Interviewer: How does the starting design, an antibody Fv, sit on its target, an NTF2-related export protein from Pezizales?

Target, possibly one domain: MANSNGSKESHIRLAAEGAKRFVETYYPALNSDRTALASFYHPAASIVWNGNPIASGEAFAAFFASMPDSHYDVQSYDAQPMQFDVKGSCSFVLIVSGSVKYGELKEQRGFSETFVLKPVEVQPTRYLISTQGFRLVV

Starting design: VH: QVQLVQSGAEVKKPGASVKVSCKASGYKIAWYQMNWMRQAPGQGLEWMGWILLMILATKYADKFQGRVTFTLDTSISTAYMELSRLRSDDTAVYYCARFNFILLALDYWGQGTLVTVSS VL: DVVMTQSPLSLPVTLGQPASISCRSSQSLVNDKGNNLLHWYLQKPGQSPQLLIYKASNRASGVPDRFSGSGSGTDFTLKISRVEAEDVGVYYCMQTLQSPLTFGQGTKLEIK

The predicted pose of the binder on its target:
Amino acid sequence: MANSNGSKESHIRLAAEGAKRFVETYYPALNSDRTALASFYHPAASIVWNGNPIASGEAFAAFFASMPDSHYDVQSYDAQPMQFDVKGSCSFVLIVSGSVKYGELKEQRGFSETFVLKPVEVQPTRYLISTQGFRLVV
Amino acid sequence: QVQLVQSGAEVKKPGASVKVSCKASGYKIAWYQMNWMRQAPGQGLEWMGWILLMILATKYADKFQGRVTFTLDTSISTAYMELSRLRSDDTAVYYCARFNFILLALDYWGQGTLVTVSS
Amino acid sequence: DVVMTQSPLSLPVTLGQPASISCRSSQSLVNDKGNNLLHWYLQKPGQSPQLLIYKASNRASGVPDRFSGSGSGTDFTLKISRVEAEDVGVYYCMQTLQSPLTFGQGTKLEIK
Repeated sequence: MANSNGSKESHIRLAAEGAKRFVETYYPALNSDRTALASFYHPAASIVWNGNPIASGEAFAAFFASMPDSHYDVQSYDAQPMQFDVKGSCSFVLIVSGSVKYGELKEQRGFSETFVLKPVEVQPTRYLISTQGFRLVV
Repeated sequence: QVQLVQSGAEVKKPGASVKVSCKASGYKIAWYQMNWMRQAPGQGLEWMGWILLMILATKYADKFQGRVTFTLDTSISTAYMELSRLRSDDTAVYYCARFNFILLALDYWGQGTLVTVSS
Repeated sequence: DVVMTQSPLSLPVTLGQPASISCRSSQSLVNDKGNNLLHWYLQKPGQSPQLLIYKASNRASGVPDRFSGSGSGTDFTLKISRVEAEDVGVYYCMQTLQSPLTFGQGTKLEIK
């Protein structure tokens, strides 16, 4: 009863903390340090970016290197824990919303982005992108 | 190994349209900004605009706004520039060129397409 | 619009002698990362432009080391230490700081 409710709230808090850490590192990399982008991705990551499938984290990093400078402004995000593994780590789903400018384009464009993040066994726990969907919103 | 190969010379009458193709090899055409320039006989270079398909963005120079359209066909790795309502001062060699965001410069150019507009 | 002004517009040079071309912009070409977004192109007779120098001073791949670029802000120089016959053509400076992308008028280099 109390343990069940406390465990659910504890899982939600853990996912929120993991999401905060991920957002605080991932979007600055998109904006200013694209050489590290591939390291955010699980080897088997599934990526669809603005309707275009991208084969891997390495391919995404190569794609994004060909893009104008970006200025992502994350406005909100929510995380939901998914399944815990036998070791007590859990994946979570992350929904991010905000705005972005590309290069010298003056208009901010809305974006919405979904991730599934899988934990990696290290101290502290690190998360890799296993699934990503990105969409520019008008 | 990046190469841009453009369509052949064209002769058009005033009021017609022309569609110039630019076939890319050695890279993924949708991932890079493709620019279009023109050069009237004996004159300098004039920028017409660009397309970057992955972010669904185009930019047209004000002079050509409303008369020019840029498109891409990723299945055949080909960019297109269509210029409508041609007039004699549109006679020029038209170039496609790839923008490289690491160099912040146009790094590869097509060989050019002469479009002659005469009555 | 950023205006690019080249001088000279015509440059006859004796083989083996140095050449120097000036480009001046109507505003600073320095971006927020400190790069000068000024580039040099050579258009040989009957050919399309080819990149020589990017970001004011960096030689593009395959460009001989007799070509060098310098300058910052609004004043830029392209130098050829010893002119060779294949250097004949029209040289353009070009800026990529902002749209519209703009070119200088061109400098026609000829062997006298």

Designer: Every structure and binding effect here is computed, not measured. HC and LC mark the antibody's heavy and light chains, other residues are the target's, and numbering is sequential along each chain.

In CDR-H2, HC Met54 and Ile55 cover a hydrophobic patch that includes target Trp49, Phe63 and Met67. HC Trp31 also meets target Phe63, while HC Leu52 and Phe101 rest against target Pro68. LC Lys33 forms a salt bridge with target Asp69.

Interviewer: Call the best design so far the parent. What does HC Leu56Tyr do?

Designer: The leucine grazes Asn50 and Arg109. Predicted affinity increases, making this variant the parent. Tyrosine lies against Asn50 and hydrogen-bonds to its backbone and to Arg135, while HC Ile55 reaches target Leu136. A better-seated loop may explain the gain.

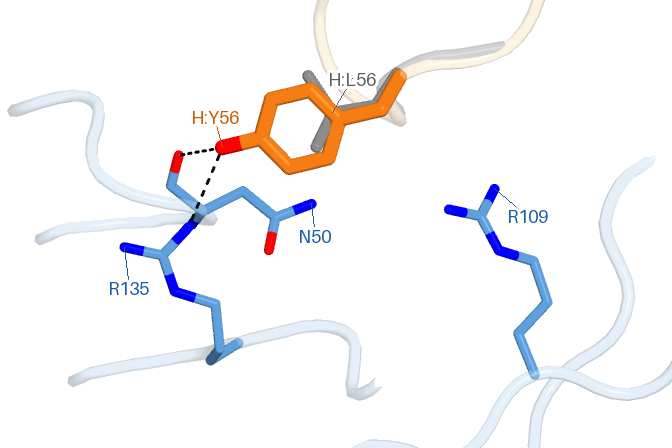
HC Leu56Tyr near Asn50, Arg109 and Arg135, with the old side chain gray, the new orange and the target blue. Only one of the repeated predictions is pictured each time, with dashes for its possible hydrogen bonds; the discussion ignores those that don't recur across predictions.

Interviewer: And HC Leu52His + HC Tyr56Leu + LC Ser99Ala?

Designer: The leucine contacts Met67 and Pro68, the tyrosine Asn50 and Arg135, and the serine Glu104. This combination is expected to reduce affinity. Histidine only skims its neighbors, and the tyrosine and serine hydrogen bonds vanish, so several losses could contribute.

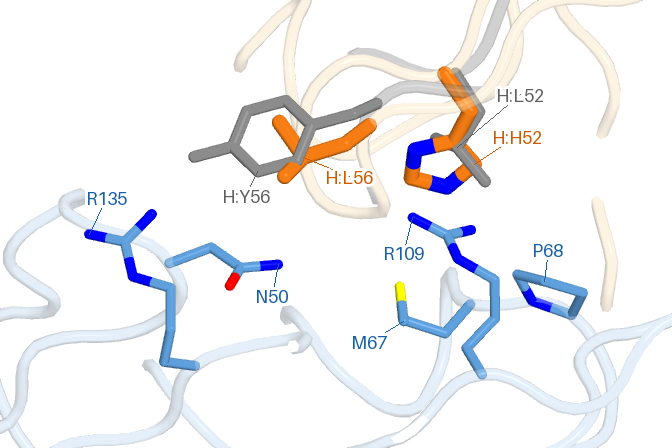
HC Tyr56Leu and HC Leu52His with Asn50, Met67, Pro68 and Arg135.

Interviewer: What about HC Tyr32Pro + HC Leu52Ile + HC Ala57Leu + LC Lys33Ile?

Designer: In order, the originals touch Ser66, the Met67–Pro68 pair, Leu105 faintly, and Asp69. Predicted affinity decreases sharply. The model cannot place the antibody reliably, so loop distortion by proline and loss of the salt bridge are only guesses.

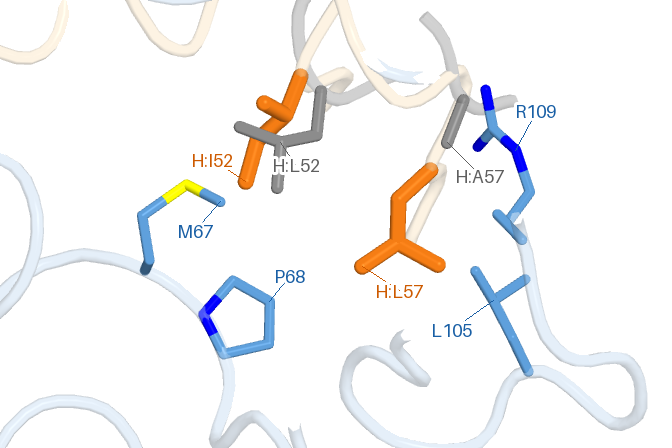
HC Leu52Ile and HC Ala57Leu with Met67, Pro68, Leu105 and Arg109.

Interviewer: HC Tyr32Phe alone?

Designer: The tyrosine leans on Ser66. Predicted affinity holds steady, and the parent stays. Phenylalanine keeps the contact, suggesting the hydroxyl is dispensable.

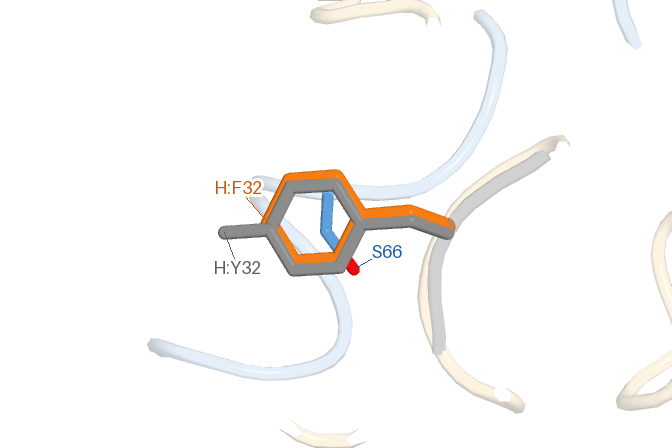
HC Tyr32Phe beside Ser66.

Interviewer: How does HC Tyr32His + HC Gln33Glu + HC Leu52His fare?

Designer: The tyrosine meets Ser66 and the leucine Met67 and Pro68, while the glutamine has no steady partner. The variant is far less likely to bind, by the model. Ser66 stays covered, but HC His52 again makes only glancing contact, perhaps being too polar for this surface.

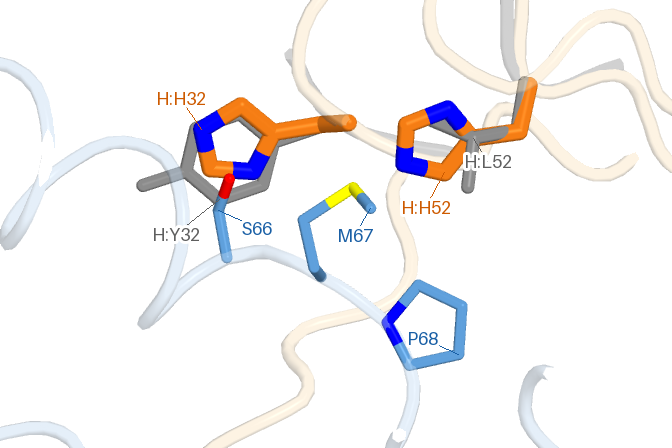
HC Leu52His and HC Tyr32His with Ser66, Met67 and Pro68.

Interviewer: And HC Tyr56Asp?

Designer: The tyrosine hydrogen-bonds to Asn50 and Arg135. Predicted affinity is about the same, so tyrosine stays. Aspartate merely brushes Asn50 and Arg109, which suggests those bonds are not essential.

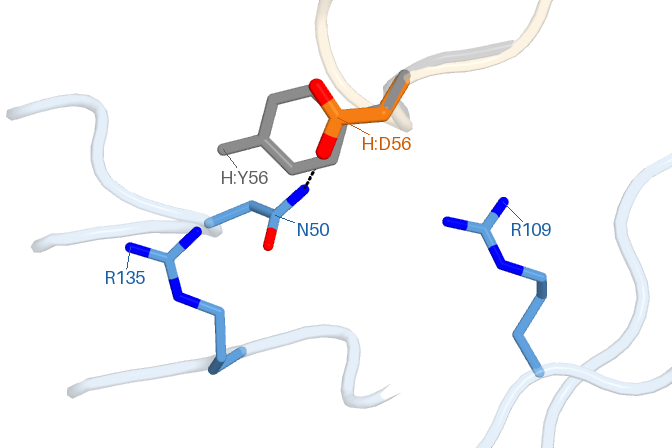
HC Tyr56Asp near Asn50, Arg109 and Arg135.

Interviewer: What of HC Met54Ile + HC Lys59Ile + LC Gln98Asn?

Designer: The methionine nestles against Trp49, Asn52 and Phe63, and the other two graze Glu104. Predicted affinity decreases. HC Ile54 keeps those partners and adds target Met67, and HC Ile59 reaches target Leu105. Nearby contacts shift, with HC Leu52 leaving target Met67, but none clearly explains the decline.

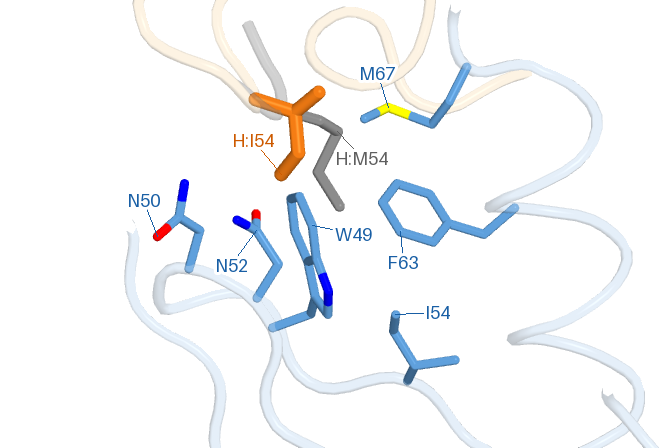
HC Met54Ile among Trp49, Asn52, Phe63 and Met67.

Interviewer: HC Phe99Arg + HC Ala105Ser + LC Leu97Glu?

Designer: None of the originals touches the target steadily. The changes are expected to enhance affinity, and all are carried forward. The replacements make no steady contact either, so the interface leaves the gain unexplained.

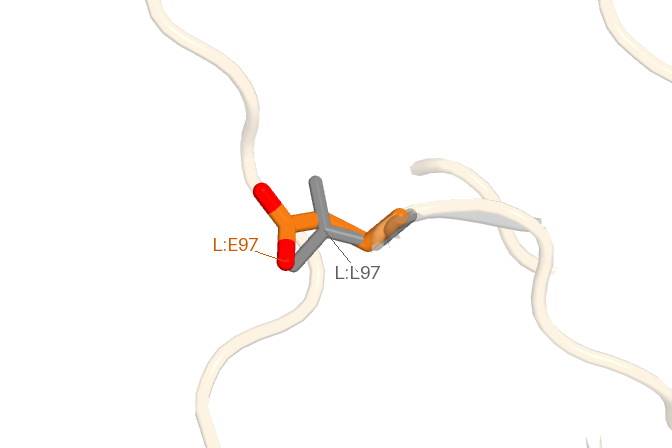
LC Leu97Glu, with no target residue close enough to draw.

Interviewer: What happens with HC Ala30Leu + HC Tyr32His + HC Leu52Phe + LC Ser99Ala?

Designer: The alanine has no partner, the tyrosine meets Ser66, the leucine covers Met67 and Pro68, and the serine hydrogen-bonds to Glu104. By the model, this variant is more likely to bind, and it becomes the parent. HC Leu30 reaches target Asn52, and HC Phe52 and Phe101 both extend to target Leu105. Broader nonpolar packing may outweigh the looser Ser66 contact and lost hydrogen bonds to Glu104, though no single change can be credited.

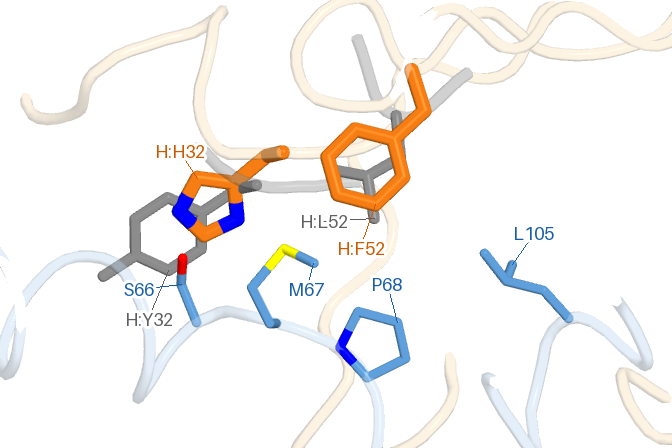
HC Leu52Phe and HC Tyr32His with Ser66, Met67, Pro68 and Leu105.

Interviewer: And LC Val30Leu?

Designer: The valine makes no lasting target contact. Predicted affinity hardly moves, and the change is dropped. Leucine finds no partner either.

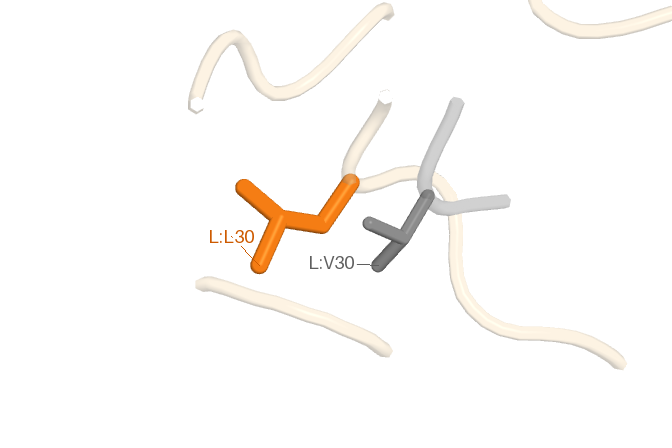
LC Val30Leu, with no target residue close enough to draw.

Interviewer: How about HC Tyr56Leu + HC Leu103Thr + LC Val30Leu?

Designer: Only the tyrosine engages the target, at Asn50 and Arg135. Binding is about as likely, by the model, so the parent stands. HC Leu56 rests on target Asn50 without the hydrogen bonds, which again look optional.

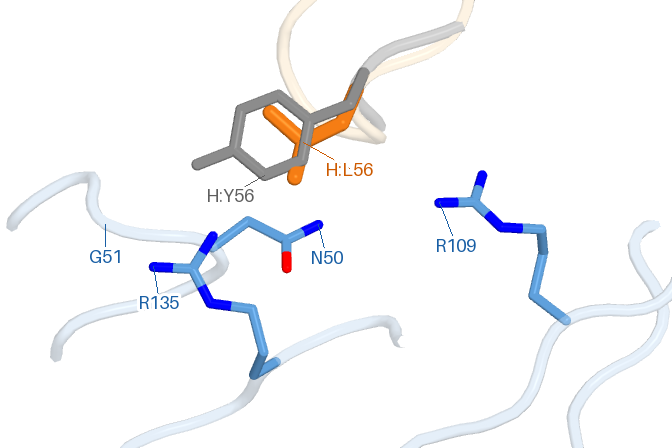
HC Tyr56Leu near Asn50, Arg109 and Arg135.

Interviewer: HC Leu30Trp + HC Phe52Asp + HC Ala57Gly + HC Ile102Val?

Designer: The leucine touches Asn52, and the phenylalanine spans Met67, Pro68 and Leu105. The alanine grazes Arg109, and the isoleucine Ala65. Predicted affinity decreases greatly, and no trustworthy pose emerges. Putting a charge against a hydrophobic patch is one plausible cause.

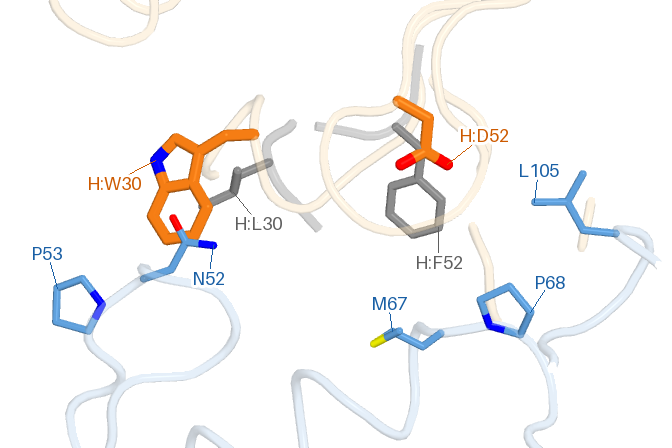
HC Leu30Trp and HC Phe52Asp with Asn52, Met67, Pro68 and Leu105.

Interviewer: What does HC Trp31Val + HC Tyr56Leu + HC Ile102Leu do?

Designer: The tryptophan covers Ala62 and Phe63, with a backbone hydrogen bond to Ser66. The tyrosine bonds to Asn50 and Arg135, and the isoleucine skims Ala65. These changes are expected to reduce affinity severely. Valine retains only Phe63, and CDR-H3 loses packing against Glu104 and Leu105. Since HC Tyr56Leu is tolerated in an earlier variant, losing the large ring is the likelier cause.

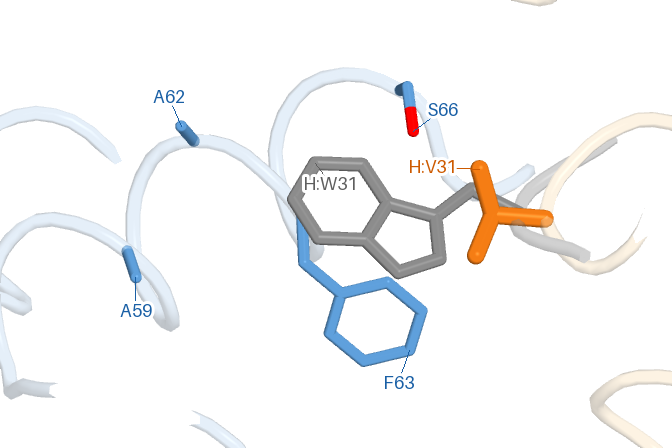
HC Trp31Val with Ala59, Ala62, Phe63 and Ser66.

Interviewer: And HC His32Tyr + HC Leu104Phe + LC Lys33Tyr?

Designer: The histidine brushes Ser66, the leucine contacts Glu104, and the lysine pairs with Asp69. The model makes binding much less likely. HC Tyr32 regains packing on target Ser66, but HC Phe104 has no steady contact, and LC Tyr33 touches target Asp69 without a complementary charge. The missing salt bridge may well contribute.

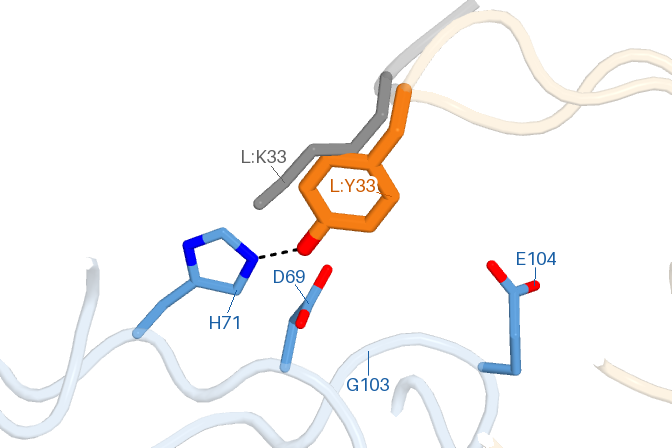
LC Lys33Tyr near Asp69, His71 and Glu104.

Interviewer: What about HC Tyr56Leu + HC Leu104Gly + LC Pro100Ser?

Designer: The tyrosine bonds to Asn50 and Arg135, the leucine lies against Glu104, and the proline has no steady partner. Predicted affinity increases, giving a new parent. HC Leu56 still meets target Asn50, while the glycine and serine make no steady contact. However, target Glu104 gains a hydrogen bond with LC Asn31, packing with LC Leu37 and a backbone-to-backbone bond with LC Ala99. Less bulk and more flexibility may let the light chain settle closer.

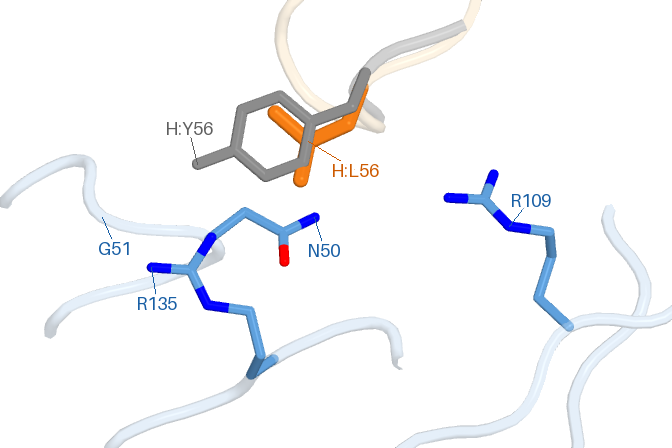
HC Tyr56Leu beside Asn50, Gly51, Arg109 and Arg135.

Interviewer: HC Trp31Phe + HC Ile102Thr + LC Asp32Glu + LC Glu97Pro?

Designer: The tryptophan covers Ala62 and Phe63, the isoleucine grazes Ala65, and the aspartate His71. The glutamate by now forms a salt bridge with Lys106. This variant is less likely to bind, by the model. Phenylalanine misses Ala62, proline gives up that bridge, and LC Asn31 releases target Glu104. Those losses probably outweigh a new bridge from LC Glu32 to target Lys101.

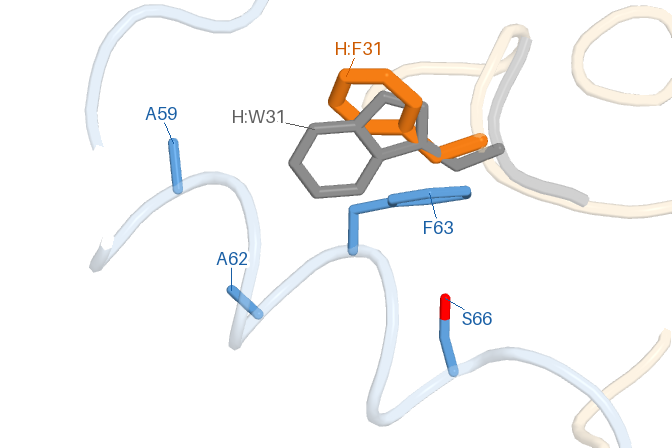
HC Trp31Phe with Ala59, Ala62, Phe63 and Ser66.

Interviewer: And HC Leu30Val + HC Leu56Tyr + HC Phe101Tyr?

Designer: The leucines contact Asn52 and Asn50 respectively, and the phenylalanine Met67, Pro68 and Leu105. Predicted affinity decreases. The tyrosines add hydrogen bonds to Arg135 and Glu104, but valine scarcely reaches Asn52. Target Leu105 loses contact with HC positions 52 and 101, and target Glu104 with LC Asn31 and Leu37. The new bonds apparently fail to compensate.

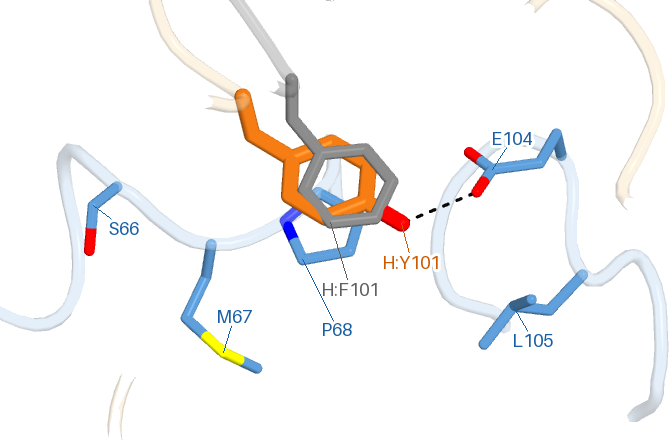
HC Phe101Tyr with Met67, Pro68, Glu104 and Leu105.

Interviewer: Which design comes out best?

Designer: The current parent, whose predicted affinity is far above the start's, with a confidently modelled interface. It carries HC Ala30Leu + Tyr32His + Leu52Phe + Phe99Arg + Leu104Gly + Ala105Ser and LC Leu97Glu + Ser99Ala + Pro100Ser.

Final design: VH: QVQLVQSGAEVKKPGASVKVSCKASGYKILWHQMNWMRQAPGQGLEWMGWIFLMILATKYADKFQGRVTFTLDTSISTAYMELSRLRSDDTAVYYCARRNFILGSLDYWGQGTLVTVSS VL: DVVMTQSPLSLPVTLGQPASISCRSSQSLVNDKGNNLLHWYLQKPGQSPQLLIYKASNRASGVPDRFSGSGSGTDFTLKISRVEAEDVGVYYCMQTEQASLTFGQGTKLEIK

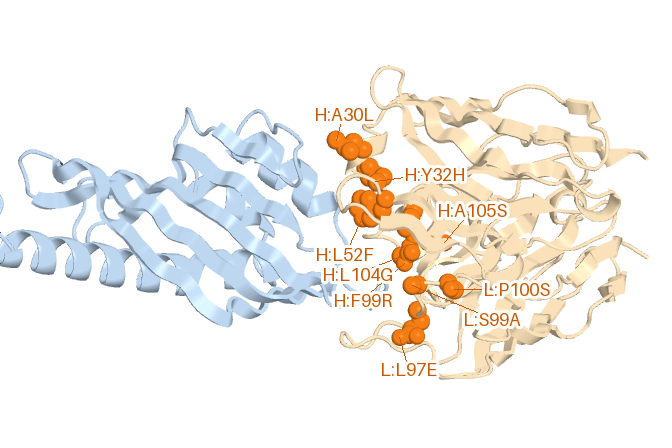
The final complex, target pale blue and binder pale orange, with side chains that differ from the start as orange spheres.

Interviewer: So what does this target want from a binder?

Designer: The predictions favor broad hydrophobic coverage: HC Trp31 on the target helix at Ala62 and Phe63, HC Met54 and Ile55 around target Trp49, and HC Phe52 and Phe101 across target Met67, Pro68 and Leu105. Around that core, they favor complementary charges, LC Lys33 for target Asp69 and LC Glu97 for target Lys106, and room for the light chain to meet target Glu104. HC positions 32 and 56 accept several side chains.

They disfavor polar or charged residues at HC 52, smaller ones at HC 31, an aromatic at HC 104 and losing the charge at LC 33. Each of those cautions is inferred from changes made in combination.